# Designing a nanobody against prefoldin subunit 4

Target, prefoldin subunit 4 from Chloropicon: MPSAPNAPQVTKEDQDQINAFGRLNNHYHEIQGKIKAKKKYSEDLEDASNELMLADGDIVKYSYGFVFVHMSEDTAEEKLTAAQEEVDQDITALEGELQDIRKNMDGLKTTLYSKFGNTINLEEE

Starting nanobody, numbered sequentially along its chain: QVQLVESGGGLVQVGGSLRLSCVVSGSTFSDNMVGWYRQAPGKRREMVADILGSGSAFYAGSVKGRFTISRDNAKKTSYLQMNNVKPEDTGVYYCRLWAQGSYWGQGTQVTVSS

This is the structural model for those sequences.
């Protein structure tokens, strides 16, 4: 508790802003997690593409989750290329969402710290 | 000058559906988070849902799965679709625009009858 007879009084508007910041912060971390997972998947697709280049023969195994499917090298390359394009689009969309969240959080942070200074601490991690 | 006008309130039976609208003028709208809040008689105004310019939506636990917030940036309008309404959903519903300050509408009454 701040010992603050001179501290600004927290209004309902201020509490709404603090609560909105918290909701946005939680979502920010969710989106970061999704981006990290998508980037890991993108790395796995690149590794699979490299293994395809080293494959011997006309038929290779392609993973669909926990299931392997035999297919021609040309078909496997088409599927890996399509998957890479999809994951890149997903990452781009998620990064846009992350920037939107950050913009809103920064605005709330500026407003709240302008009023309260160091009497508050907005938890981001 | 920024103005927000809610509409679509009224009487709805328990388990029914209602769609609220909030039309915003005097703002670019597309860059601003929009919120819906509600206030029952004798209670504090509470957050119901928020939606970012990007379309990402957030919900209070009491309405998640039943209500859907959306926006049409071209029409500068936000919608709150209320499904499977309950008596505790009764109250005045306000929309809110988060800009360089907060702007509120005048509210629209929703009454859930049993």
């Amino acid at each position: 508790m701040p010992s603050a007879p001179n501290a600004p009084q927290v209004t309902k508007e201020d509490q709404d802003q603090i609560n909105a910041f918290g909701r946005l912060n939680n979502h920010y971390h969710e989106i970061q997690g999704k981006i990290k997972a998508k980037k890991k998947y993108s790395e796995d697709l690149e590794d699979a593409s490299n293994e395809l280049m080293l494959a011997d023969g006309d038929i290779v195994k392609y993973s669909y989750g926990f299931v392997f499917v035999h297919m021609s090298e040309d078909t496997a390359e088409e599927k890996l290329t399509a998957a890479q394009e999809e994951v890149d689009q997903d990452i781009t969309a998620l990064e846009g969402e992350l920037q939107d969240i950050r913009k809103n959080m920064d605005g709330l942070k500026t407003t709240l710290y302008s009023k309260f200074g160091n009497t508050i601490n907005l938890e981001e991690e | 000058q920024v103005q927000l006008v809610e509409s679509g309130g009224g009487l709805v039976q328990v388990g029914g559906s209602l769609r609220l609208s909030c039309v915003v003028s005097g703002s670019t709208f597309s860059d601003n988070m929009v919120g819906w809040y509600r206030q029952a008689p004798g209670k504090r105004r509470e957050m119901v849902a928020d939606i970012l310019g990007s379309g990402s939506a957030f919900y209070a636990g009491s309405v998640k799965g039943r209500f859907t917030i959306s926006r049409d940036n071209a029409k500068k309008t936000s919608y709150l679709q209320m499904n499977n309404v309950k008596p505790e959903d009764t109250g005045v519903y306000y929309c809110r625009l988060w800009a360089q300050g907060s702007y509120w509408g005048q509210g629209t009454q929703v009454t859930v009858s049993s």

All structures and binding effects here are computed, and would need experiments to confirm them.

## The CDR2 region

The binder's F58 rests against target L24 and H27. Does F58N damage binding?

Prediction: It does; binding suffers greatly. No reliable binding pose emerges, probably because a small, polar asparagine cannot replace an aromatic ring against these side chains. F58 stays.

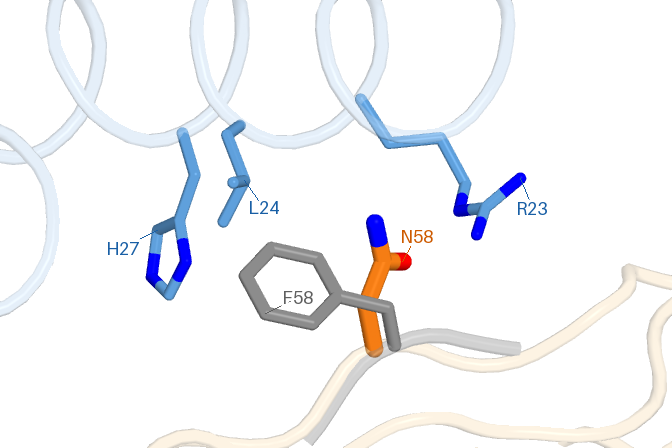
F58N beside target R23, L24 and H27, with the old side chain gray, the new one orange and target residues blue. In every panel, a dashed line is a polar contact in that particular model; the text follows the consensus of the predictions, so the two can differ.

The binder's G53 only grazes target D100. Is the G53Y variant better, worse or the same at binding, compared with the starting design?

Prediction: Better, and G53Y is carried forward. Y53 makes a backbone hydrogen bond to D100. Tyrosine is less flexible than glycine and may steady the loop.

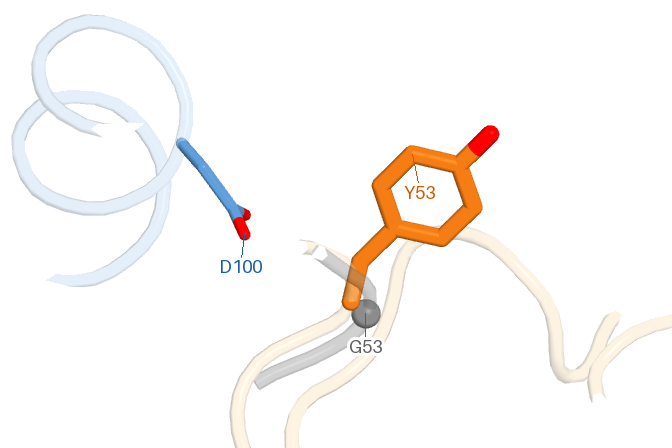
G53Y beside target D100.

The binder's L52 nestles against target L24, I101 and N104. Does the L52Y variant show enhanced affinity over the best design so far?

Prediction: No, greatly diminished. The variant cannot be placed on the target with confidence. This largely nonpolar spot may lack room for tyrosine's ring and hydroxyl, and L52 is kept.

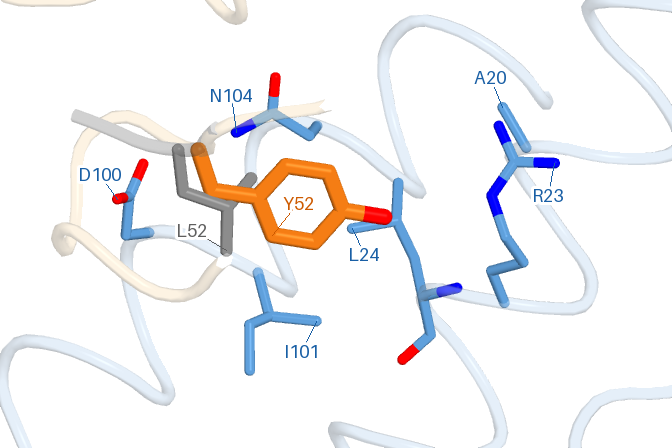
L52Y laid onto the earlier design's pose, among target A20, R23, L24, D100, I101 and N104.

The binder's D50 forms a salt bridge with target R23. In which direction does D50P push binding?

Prediction: Nowhere; it stays about level. The binder adopts a different pose, however, with P50 brushing target A48 and L80. The result therefore says little about the salt bridge's value in the original pose. D50 remains.

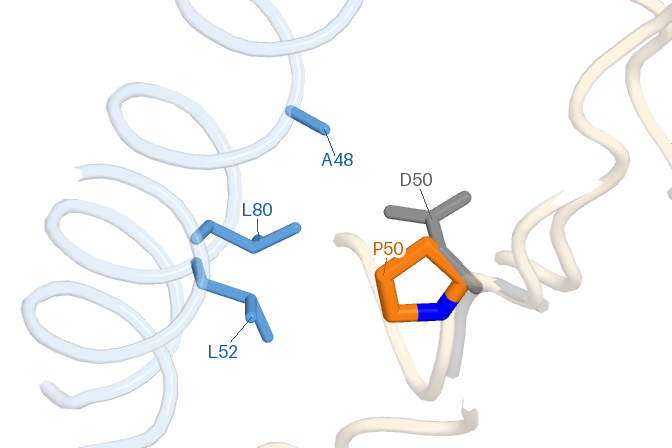
D50P near target A48, L52 and L80, with the old binder laid onto the new pose.

The binder's S54 lies against target D100, making both backbone and side-chain hydrogen bonds. Does S54T make this a better binder?

Prediction: Yes, it does, and S54T joins G53Y. T54 keeps those contacts, while binder R45 gains a backbone hydrogen bond to target K12. Threonine retains the hydroxyl, and its added methyl group may help hold it in position.

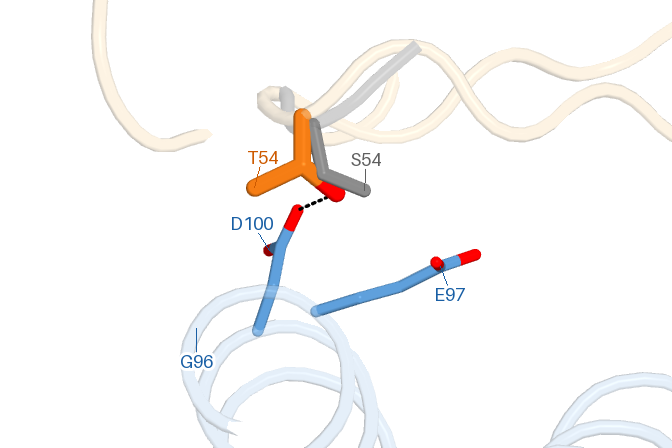
S54T beside target G96, E97 and D100.

## CDR3 and the contact with target H27

The binder's Q100, in CDR3, has no lasting contact with the target. Does Q100P damage binding?

Prediction: It doesn't; binding is essentially stable. P100 only skims target T111, suggesting that this position contributes little to the interface. The mutation is not kept.

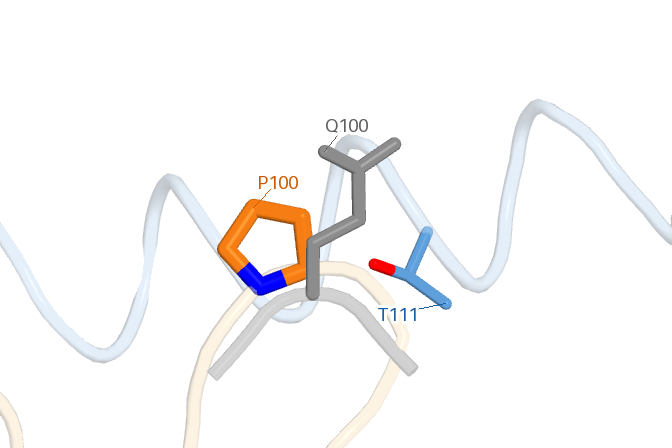
Q100P near target T111.

In CDR2, the binder's S56 leans on target H27 and hydrogen-bonds to both H27 and E97. Does the S56T variant bind better, worse or the same as the best design so far?

Prediction: About the same, so S56 stays. T56 still touches H27 and bonds to E97, but loses the hydrogen bond to H27. Binder L52 gains contact with target I101, and these small changes may offset each other.

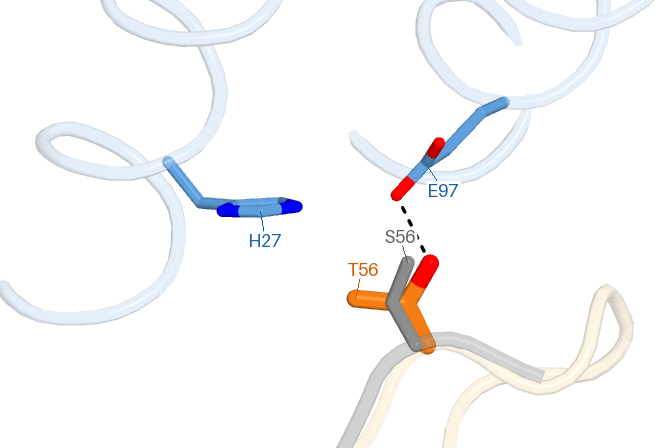
S56T beside target H27 and E97.

The binder's R96, in CDR3, forms salt bridges with target E13 and D16. Does R96T enhance affinity over the best design so far?

Prediction: No, it is sharply diminished. T96 makes no lasting contact, while binder F58 loses its packing with target R23, and binder W98 with target A20. Short, neutral threonine probably lacks both the reach and the charge this acidic patch calls for. R96 is retained.

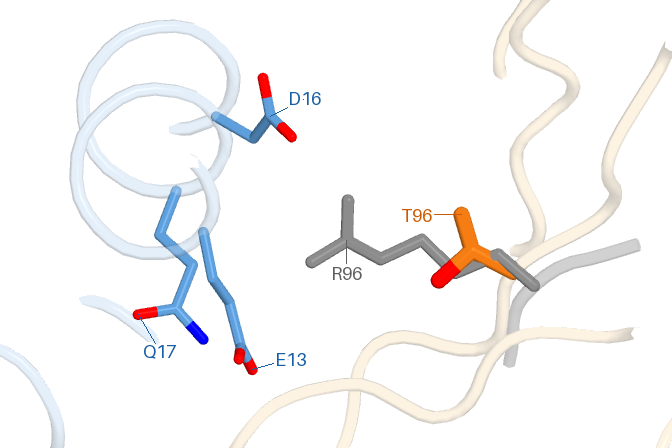
R96T near target E13, D16 and Q17.

## The CDR2 loop beside target D100

The binder's Y53 makes a backbone hydrogen bond to target D100. In which direction does Y53S push binding?

Prediction: Steeply downward, so Y53 stays. S53 keeps that bond and even adds another to D100. In CDR1, however, binder D31 loses its salt bridge with target K103, and binder M33 its packing with target L24. The extra bond apparently cannot make up for these losses.

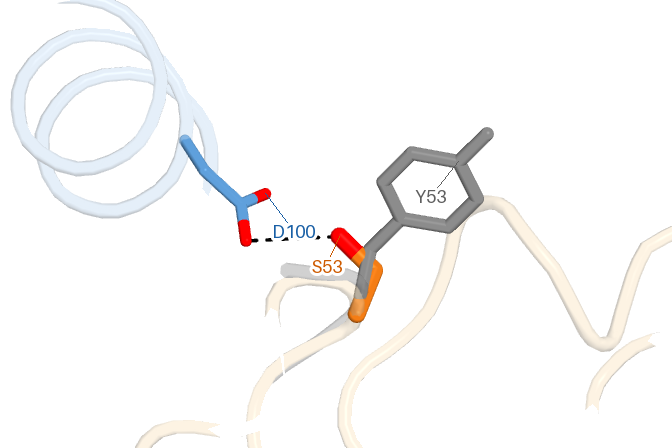
Y53S beside target D100.

The binder's T54 sits against target D100, with backbone and side-chain hydrogen bonds. Does T54N make this a better binder?

Prediction: No, a much worse one, and it is dropped. N54 touches target E97 and D100 and keeps the backbone bond, but the side-chain bond disappears. Binder S56 also loses its bond to target H27, although binder L52 gains contact with target I101. An amide seems a poor substitute for the hydroxyl here.

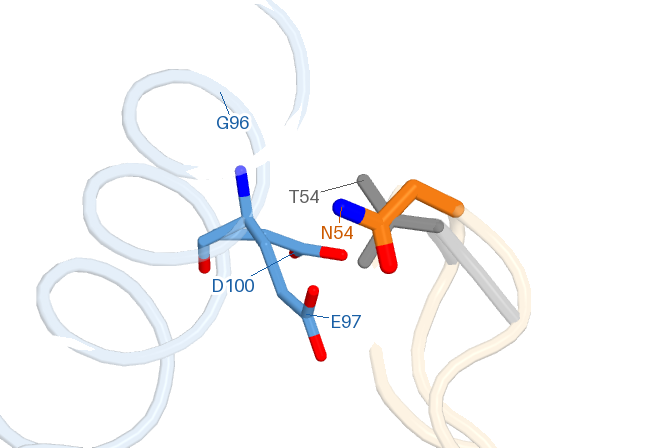
T54N beside target G96, E97 and D100.

Does Y53N, at the binder position that makes a backbone hydrogen bond to target D100, damage binding?

Prediction: It does; binding suffers, and Y53 is kept. N53 preserves the bond, but binder L52 no longer presses against D100. Glycine, serine and asparagine all trail tyrosine, whose bulk may support neighboring contacts, though no direct role for the ring is evident.

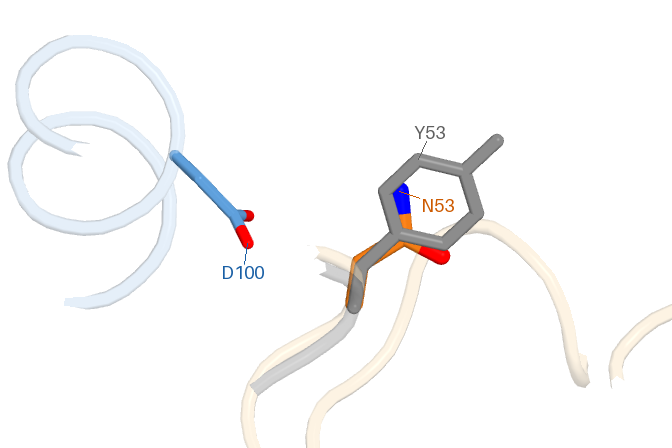
Y53N beside target D100.

The hydroxyl of binder T54 hydrogen-bonds to target D100. Is the T54E variant a better, worse or similar binder compared with the best design so far?

Prediction: Far worse, so T54 remains. E54 keeps the backbone bond and packing but loses the side-chain bond, and binder L52 loses its packing with D100. Placing a negative charge beside an aspartate probably adds repulsion.

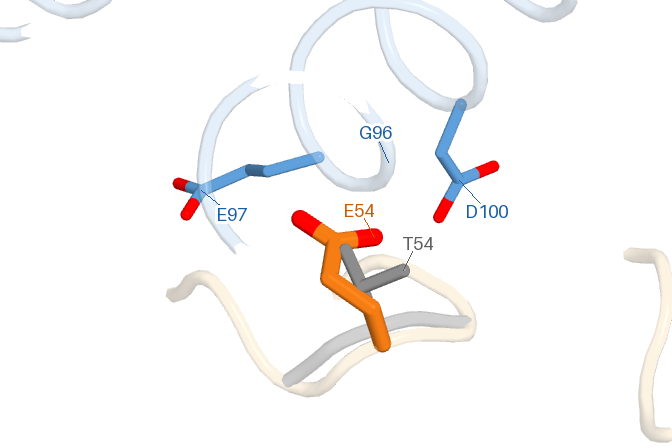
T54E beside target G96, E97 and D100.

Binder T54 also holds target D100 through a backbone hydrogen bond. Does the T54P variant show enhanced affinity over the best design so far?

Prediction: No, greatly diminished, and it is set aside. P54 touches D100 but makes neither hydrogen bond, probably because proline has no hydroxyl or backbone NH. Binder L52 and F58 gain contact with target I101, and binder S56 bonds to D100. Against those gains, binder M33 loses target L24, and binder R45 loses target K12 and D16.

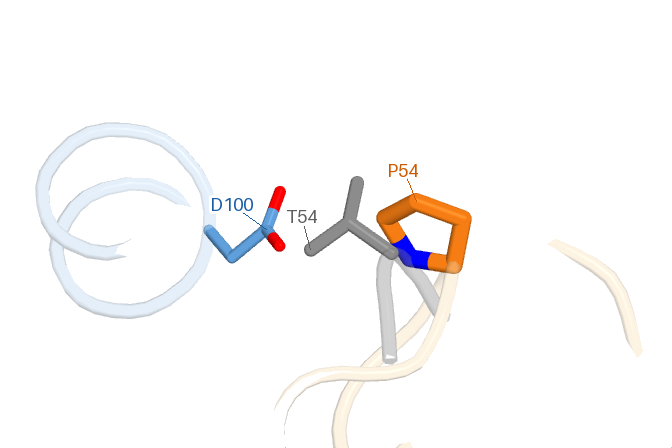
T54P beside target D100, with the old binder laid onto the new pose.

## Contacts with target H27, K103 and R23

The binder's S56 touches target H27 and hydrogen-bonds to it and to target E97. In which direction does S56F push binding?

Prediction: Upward, and S56F is carried forward. F56 gives up both hydrogen bonds and lies against H27. A broad aromatic contact may be worth more here than polar bonds for which water competes.

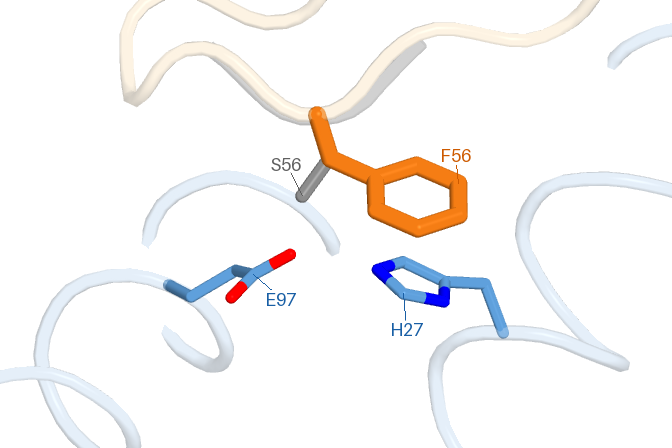
S56F beside target H27 and E97.

The binder's D31, in CDR1, rests against target K103 and forms a salt bridge with it. Does D31T make this a better binder?

Prediction: No, it is little different. T31 hydrogen-bonds to K103, suggesting that a neutral polar partner can serve about as well as a charged one. D31 stays.

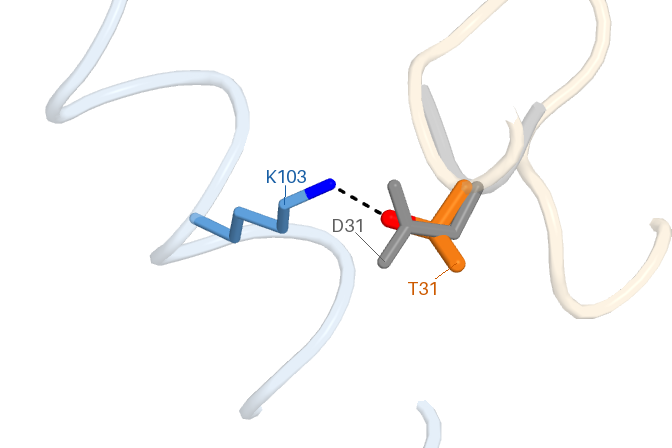
D31T beside target K103.

The binder's D50, in CDR2, pairs its negative charge with target R23. Does D50G damage binding?

Prediction: It does; binding suffers severely. G50 has no lasting target contact, and the pose changes. Both replacements at this position alter the pose, so the salt bridge probably helps orient the binder. The contacts do not explain why proline fares better than glycine. D50 is kept.

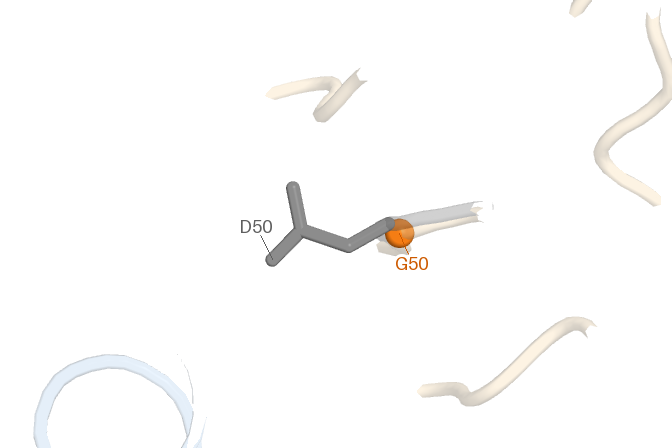
D50G, with the old binder laid onto the new pose and no target residue close enough to draw.

## The whole interface

The best design overall carries G53Y+S54T+S56F. It is predicted to bind far better than the starting nanobody, with a confidently modelled interface.

Final sequence: QVQLVESGGGLVQVGGSLRLSCVVSGSTFSDNMVGWYRQAPGKRREMVADILYTGFAFYAGSVKGRFTISRDNAKKTSYLQMNNVKPEDTGVYYCRLWAQGSYWGQGTQVTVSS

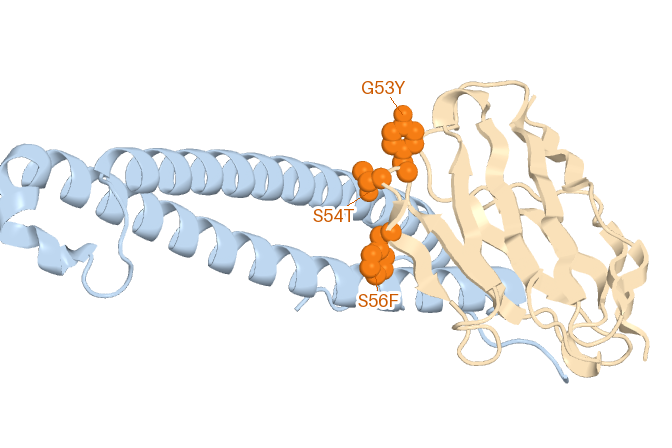
The final complex, with the target pale blue, the binder pale orange and the side chains of G53Y+S54T+S56F as orange spheres.

The predictions favor nonpolar packing on the target's helices, flanked by matched charges. Binder L52 suits the spot by target L24, and aromatic rings at binder positions 56 and 58 cover target H27. Binder R96 supplies a long, positive side chain for target E13 and D16, while binder D50 supplies a negative one for target R23. Binder W98 also lies across target D16, Q17, A20 and L108, though no variant tests it.

Beside target D100, the predictions favor tyrosine at binder position 53 and a small hydroxyl-bearing residue at 54, preferably threonine. Binder positions 31 and 100 appear more tolerant, each on the evidence of one mutation.

The binder changes that the predictions disfavor are tyrosine at 52, small polar residues at 53 or 58, an amide, acid or proline at 54, and loss of the long, charged side chain at 96. Removing the acid at 50 risks a different pose even when predicted binding holds.